# Mutating a minibinder against a Sulfolobaceae cupin type-2 domain-containing protein

The target was a cupin type-2 domain-containing protein from Sulfolobaceae, possibly just one domain of it.

Target sequence: MSYIDIRDLGKKRSSSEIPPDIFDLYKKIMEQKKNSRVLIKSSEIKWIEKGRQVARSAKVIDPENGFTNSIVNIGLGEIPPHGHTGKHKHTEAYIYIVKGKGHSIVNEKRYDWEAGDFLYIPPDTYHQHFNDGDESAVYLRVIPGPLIVNLMAIFASLNLNVEGMLHQAETAPEYTGPKPKVYFDELEKQ

Starting binder sequence: MMRIISREEALKFAERLLKKHGFVLAQKVDYKGRTYIILTNRDDTSILFVIGKDEAEVFQPNF

Modelled complex:
Amino acid sequence: MSYIDIRDLGKKRSSSEIPPDIFDLYKKIMEQKKNSRVLIKSSEIKWIEKGRQVARSAKVIDPENGFTNSIVNIGLGEIPPHGHTGKHKHTEAYIYIVKGKGHSIVNEKRYDWEAGDFLYIPPDTYHQHFNDGDESAVYLRVIPGPLIVNLMAIFASLNLNVEGMLHQAETAPEYTGPKPKVYFDELEKQ
Amino acid sequence: MMRIISREEALKFAERLLKKHGFVLAQKVDYKGRTYIILTNRDDTSILFVIGKDEAEVFQPNF
Repeated sequence: MSYIDIRDLGKKRSSSEIPPDIFDLYKKIMEQKKNSRVLIKSSEIKWIEKGRQVARSAKVIDPENGFTNSIVNIGLGEIPPHGHTGKHKHTEAYIYIVKGKGHSIVNEKRYDWEAGDFLYIPPDTYHQHFNDGDESAVYLRVIPGPLIVNLMAIFASLNLNVEGMLHQAETAPEYTGPKPKVYFDELEKQ
Repeated sequence: MMRIISREEALKFAERLLKKHGFVLAQKVDYKGRTYIILTNRDDTSILFVIGKDEAEVFQPNF
């Protein structure tokens, strides 16, 4: 089975082809969501040290916790007093400051924040968050990873080339913490 | 990143990810003779498998 190149979308289809119905696969995906887990209690939230961040993190609305969410993942981050996160870039993210005060460096500019503030993290911009206070800072993080992967699945189902949608999270070269893992190396261990 | 591999290799890879690398099944849908599987782990890594009759396309977008 061959890919349909995105450049081929503008070409006249043969008379024997049925136009793709992008909603058919989407409808099947959506049916799976109706029976999802709905509530996670704060007491169930598991905090761990984040491999690419000094701060710790928790998955909340996420498949890790049995949710079938298909558009965004929702998590929490906690930065200890005077601590910081790793420095990296990835797809866009949306941040709400739940508790504390601090600042972020986003695309080399400083932005001071406190509880109640929001940050938009543009795609492919290096960023790092800093707790300037004497208490833990807590933020909610929303990342549209599930949407991107499902768009890839839908476009692949239409035989479109989705390689241009691939994006690799990157840790800043000067940051000495853990780096993202490339899992295709596991194929070669057969 | 993207690879085209055999169906058998893709299934073994998915099993290893689930067993050894902290992945969970985020989504599985059968559609028009192919199976679309999304695995994800706590490092925000997702791997999409598009598994056909003899071959699979495997994508690792990182966010």

All structures and binding effects here came from computation, not experiment.

## The binder's sheet face and loops

R16F + A26Y + L48Y was predicted to bind far worse than the starting design. Binder R16, in the helix, had hydrogen-bonded to the backbone of target E186, while strand residues A26 and L48 had rested against target P63 and M152/A153, respectively. The variant had no reliable binding pose. Two bulky tyrosines may have crowded the sheet face, but their effects were inseparable from losing the arginine.

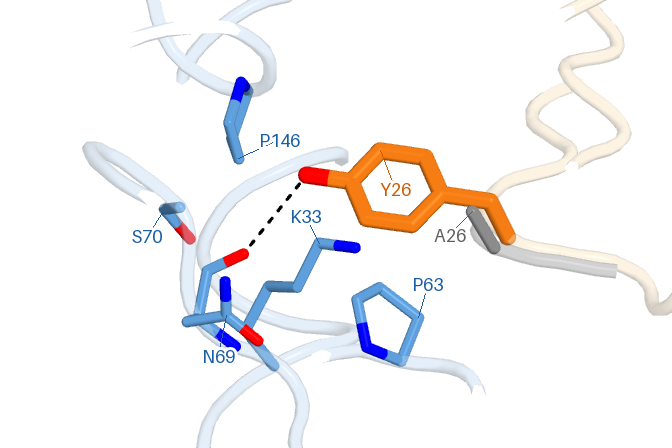
A26Y near target K33, P63 and N69, with the old side chain in gray, the new one in orange and target residues in blue. Here and below, any dashes link polar atoms that lie close in one sampled model; a bond that most other predictions lack is treated as absent in the text.

F63P was predicted to bind worse than the starting design. The binder's terminal phenylalanine had nestled among target T91, G145, I148 and V149, whereas proline lay against target V182 instead. Contacts shifted elsewhere too, including a new salt bridge from binder R3 to target E188, but vacating that largely nonpolar site probably cost more.

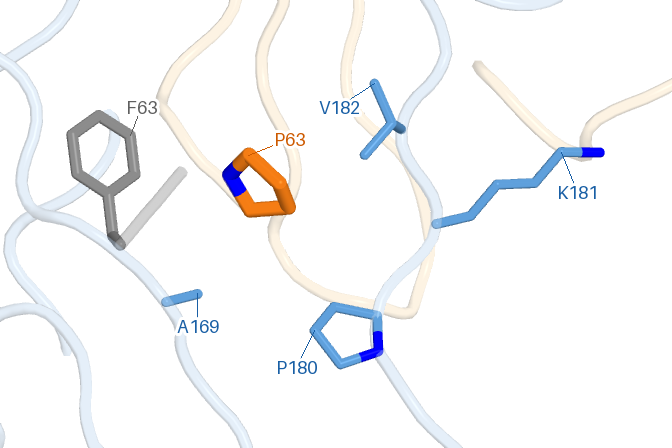
F63P near target P180, K181 and V182, with the old binder laid onto the new pose.

With L17D + R42L + L48Y, the binder was predicted to bind far worse and could not be placed confidently. Its helix residue L17 had touched target Y183, and its loop residue R42 had formed a salt bridge with target E64. Putting a charge against an aromatic ring and removing an ion pair were both plausible costs. L48Y was also a suspect again, though never tested alone.

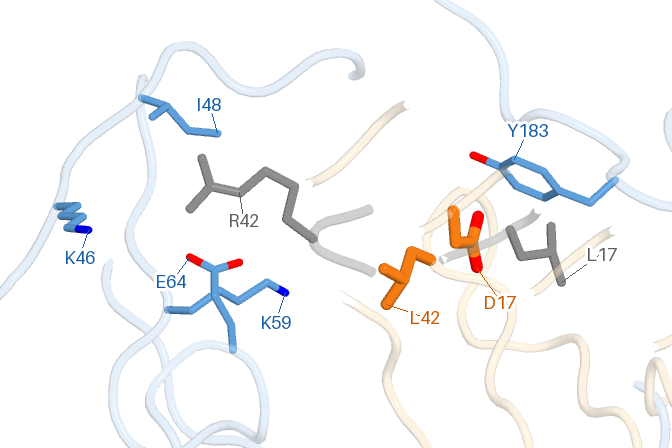
R42L and L17D laid onto the earlier pose, near target K59, E64 and Y183.

V24A + I38L + V50L was predicted to bind far worse, leaving no trustworthy pose. On the binder's strands, V24 had met target P63, I38 had met target V149, and V50 had only grazed target A156. The mutations stayed nonpolar, but each removed a beta-branched residue, a type that favors strands, so the sheet itself may have suffered.

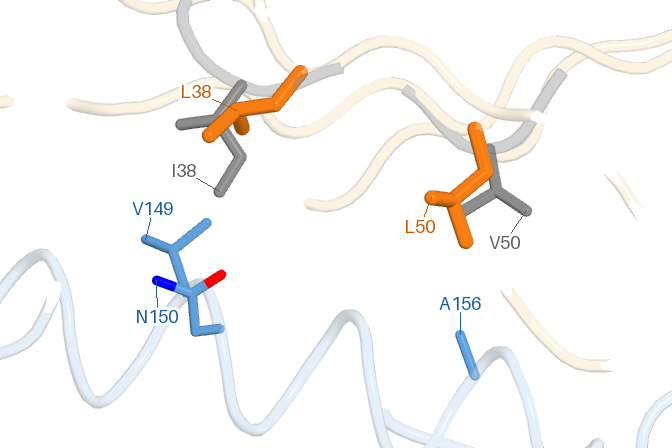
I38L and V50L laid onto the earlier pose, near target V149, N150 and A156.

For R3W + V29H + T40Q, the prediction was far worse binding, and the complex was too uncertain to interpret. Binder strand residues R3, V29 and T40 had contacted target F184, the L25/K28/I29 patch and P63, respectively. Larger side chains may not have fitted, and histidine was more polar than the valine it replaced, but no single cause stood out.

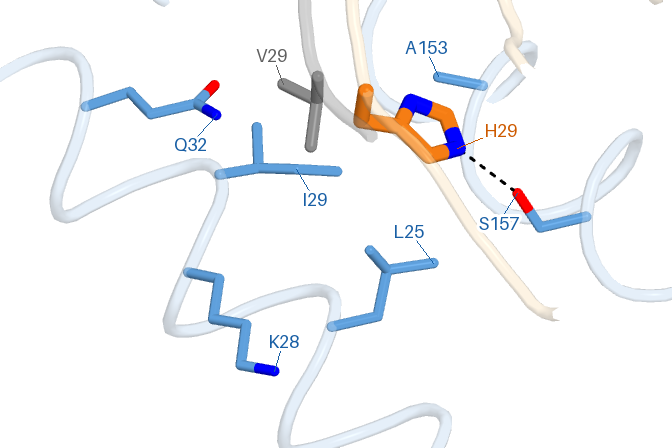
V29H near target L25, K28, I29 and Q32.

## The terminal strands and the loop after the helix

M2K + N62Q was predicted to bind better and replaced the starting design as the best design so far. In the binder's first strand, M2 had only brushed the target, while lysine formed a salt bridge with target E163. In its last strand, Q62 kept the backbone pairing with target H167, added a hydrogen bond to Q168 and reached P180. Either mutation could have supplied the gain.

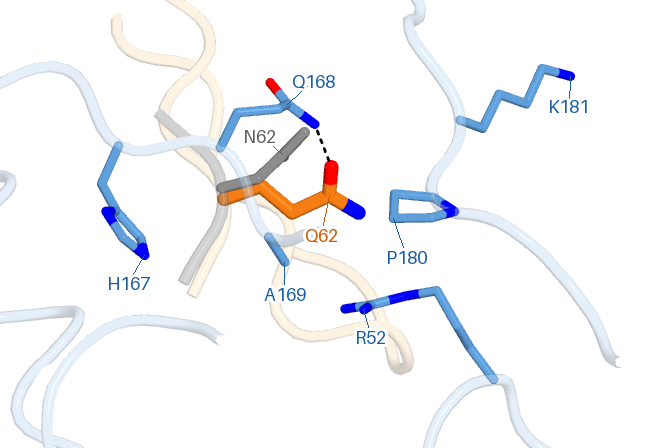
N62Q near target H167, Q168, A169 and P180.

P61N, added to that design, was predicted to bind better and was carried forward too. The binder's proline had leaned on target M152 and L166. Asparagine gave up M152, kept L166 and hydrogen-bonded to the backbone of H167, while binder L48 picked up target V149. Proline has no hydrogen-bond donor, so a polar residue probably suited this stretch of exposed target backbone better.

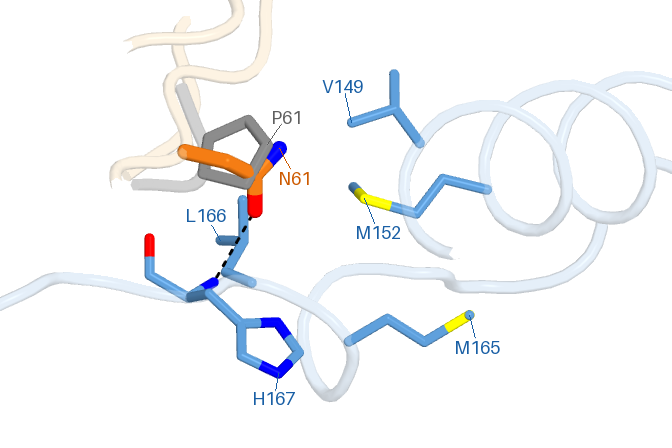
P61N near target M152, L166 and H167.

F23V was predicted to bind far worse than the best design so far. The phenylalanine, in the loop after the binder's helix, had lain against target Y183, and with valine no dependable pose emerged. This lone mutation suggested that the large ring was needed to enclose Y183, to support the binder's own fold, or both.

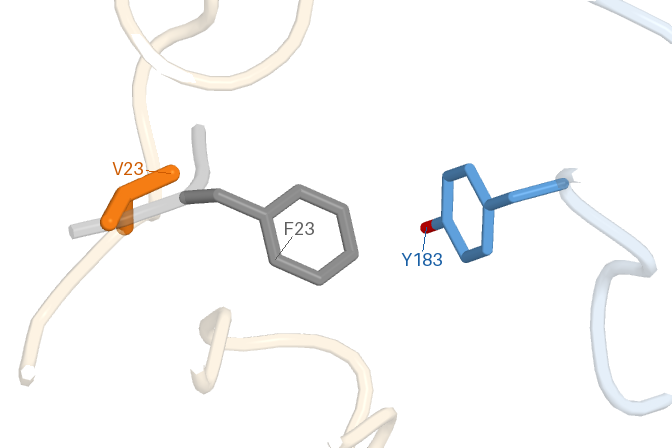
F23V laid onto the earlier pose, near target Y183.

A26G + F59W was predicted to bind worse. Glycine in the binder's second strand lost most of alanine's contact with target P63. Tryptophan in the last strand kept phenylalanine's contacts with target M152, V162 and L166 and extended to E163, while binder K2 lost its salt bridge to that glutamate. The bigger ring may have displaced the lysine, although glycine could also have loosened the sheet.

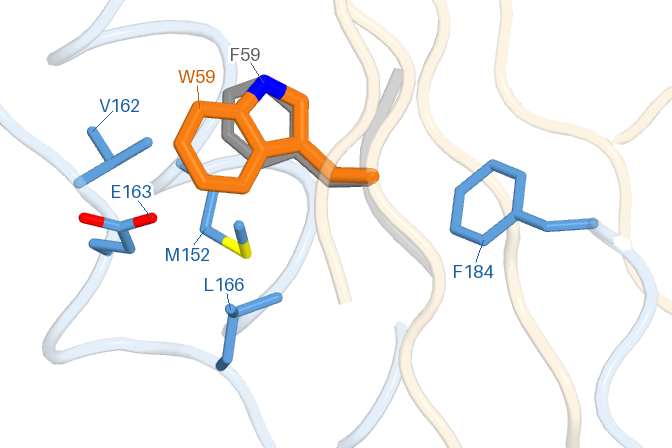
F59W near target M152, V162, E163 and L166.

## The strands facing target K28 and H167

Y31H left predicted binding about the same and was not kept. At the end of the binder's second strand, histidine retained tyrosine's contacts with target D24, L25 and K28, lost S157 and hydrogen-bonded to K28. Binder D30 gained a backbone hydrogen bond to target K28, and binder K32 a salt bridge with target D24. The polar gains may simply have offset the smaller ring.

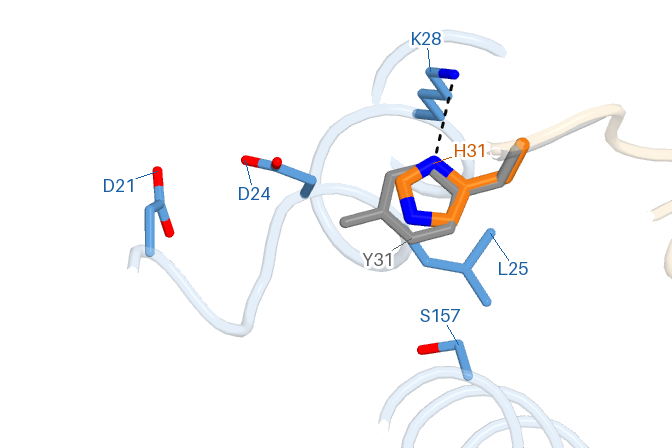
Y31H near target D24, L25, K28 and S157.

V29I + T45K was also predicted to bind about as well as the best design so far, and was set aside. Isoleucine added target I29 and Q32 to the L25 and K28 that valine had touched. Lysine, in the binder's fourth strand, met target Y183 as threonine had. Elsewhere, binder R3 gained a salt bridge with target E188, but binder H21 lost its hydrogen bond to E186, among other trades that apparently evened out.

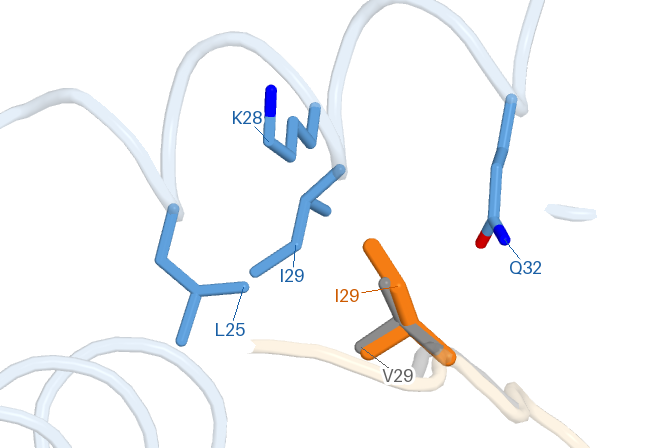
V29I near target L25, K28, I29 and Q32.

Q62F made no real difference to predicted binding, so glutamine stayed. The binder's phenylalanine lost the hydrogen bond to target Q168 and the contact with R52, but still lay along Q168, A169 and P180. Backbone pairing with target H167 and A169 survived, suggesting that the main chain mattered more here than the side chain.

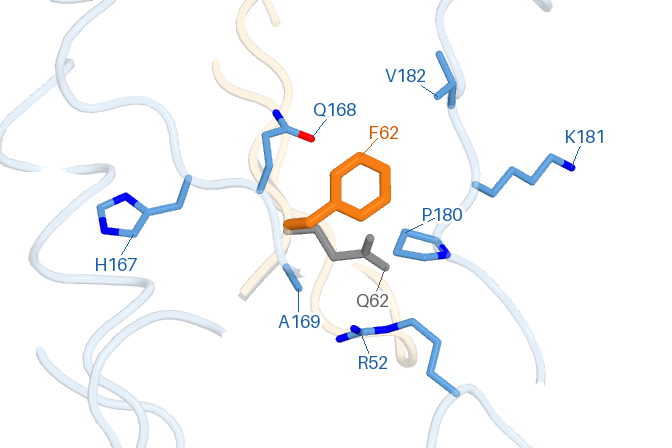
Q62F near target R52, H167, Q168, A169 and P180.

D30Y + V58K + F63Y was predicted to bind far worse, with no credible placement on the target. Binder D30 had hardly reached target K28, but V58 had sat against F184 and F63 had occupied the site by I148 and V149. A charge beside the target's phenylalanine or a hydroxyl in that mostly nonpolar site could each have been costly.

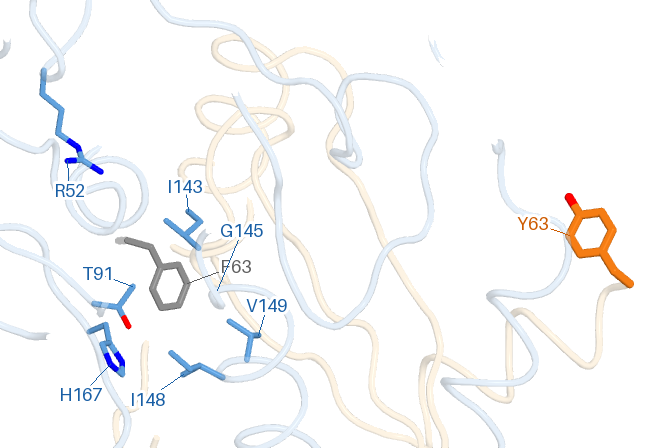
F63Y laid onto the earlier pose, near target T91, G145, I148, V149 and H167.

The binder carrying K28P + F59R was likewise predicted to bind far worse, and its pose was unresolved. Binder K28 had made a backbone hydrogen bond to target Q32, and proline could have disrupted that strand. Arginine brought a charge to where binder F59 had covered the hydrophobic target residues M152, V162 and L166. Either might have been enough.

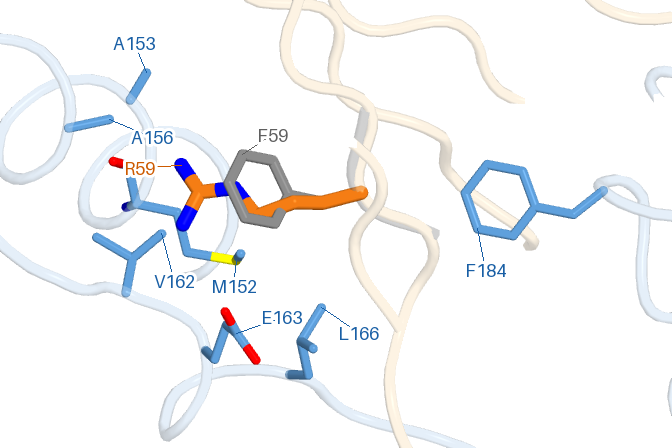
F59R laid onto the earlier pose, near target M152, V162 and L166.

D30E was predicted to bind about the same and was not adopted. Both acids, in the binder's second strand, only skimmed target K28, so the extra methylene apparently found nothing useful to reach.

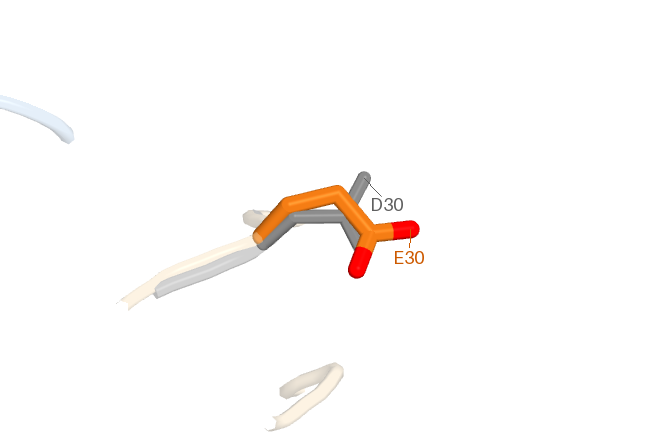
D30E, with no target residue close enough to be drawn.

## The surface around target V149

Y31H + I38T + Q62N was predicted to bind better and became the best design so far. Binder H31 recreated the polar network with target D24 and K28. T38, in the third strand, still touched target V149 and remained beta-branched. N62, a return to the starting residue, kept glutamine's hydrogen bonds but lost target R52, and binder Q60 gained contact with target Y183. Since Y31H alone had been neutral, the gain probably involved the other mutations or the combination; the contacts did not settle which.

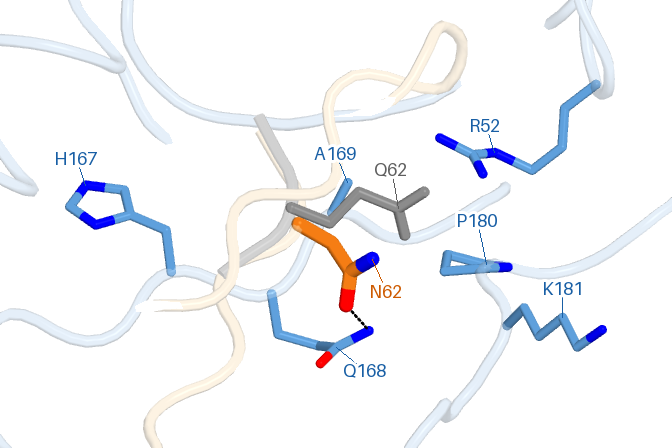
Q62N near target R52, H167, Q168, A169 and P180.

T45M + F63H was predicted to bind worse than that design. The binder's methionine touched target Y183 just as threonine had. Histidine gained backbone hydrogen bonds with target H90 and T91 but lost phenylalanine's contacts with V149 and H167, and binder N62 slipped off target P180. Poorer nonpolar filling at position 63 would fit the proline result, though T45M could have contributed.

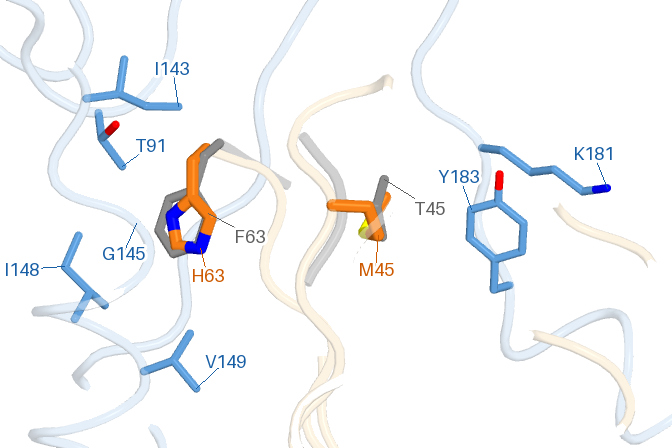
F63H and T45M near target T91, I148, V149 and Y183.

R16M + V24F + L48I was predicted to bind far worse. Binder M16 settled against target E186, which arginine by then only grazed, and F24 added target E64 to valine's contact with P63. I48 kept target V149 and M152 but lost A153. These modest contact changes did not explain so large a drop.

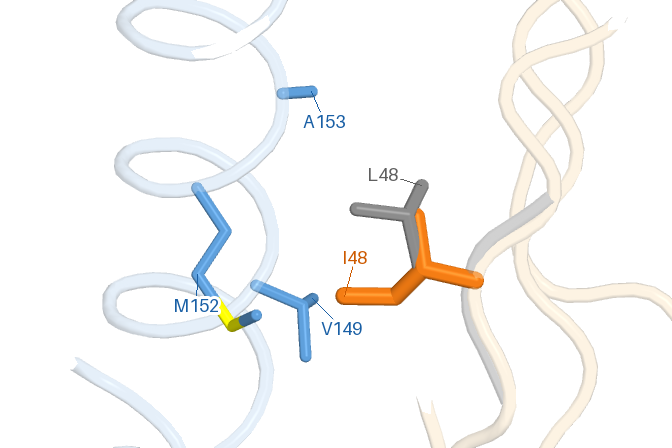
L48I near target V149, M152 and A153.

## What this target wanted from a binder

The best design overall carried M2K + Y31H + I38T + P61N, with position 62 back at asparagine. It had a confidently modelled interface and was predicted to bind far better than the starting design.

Final binder sequence: MKRIISREEALKFAERLLKKHGFVLAQKVDHKGRTYITLTNRDDTSILFVIGKDEAEVFQNNF

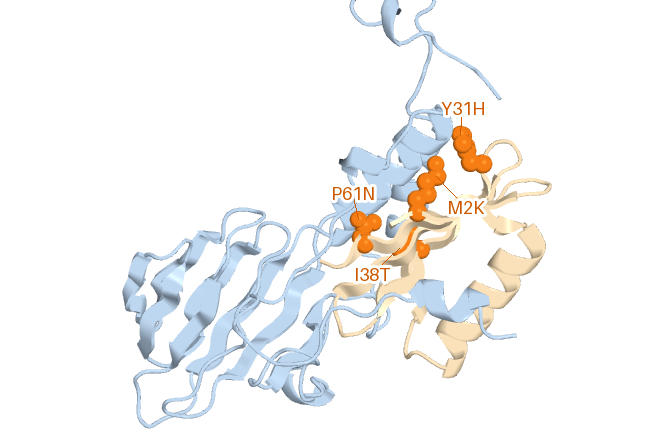
The final complex, with the target in pale blue, the binder in pale orange and side chains that differ from the start as orange spheres.

The predictions favored nonpolar cover in three places. Binder F13, L17, F23, I47 and V58 gathered around target Y183 and F184. Binder L48 and F59 covered the surface around target M152, and binder F63 filled the site by I148 and V149. Single mutations supported phenylalanine at 23 and 63 most directly.

Around those patches, the models favored matched polar groups. These included asparagine at binder position 61 for the target's H167 backbone, and backbone pairing at 62, where side-chain identity mattered less. Binder K2 and R42 paired with target E163 and E64, and binder K32 and D44 with target D24 and K59/R141, although none of these salt bridges was tested alone. Positions 30 and 31 tolerated conservative mutations.

The predictions argued against shrinking binder F23 or F63. On weaker evidence from combined mutations, they also disfavored charges at 17, 58 or 59, polar rings at 63, replacing L48, extra bulk facing target P63, and proline or glycine in the binder's second strand.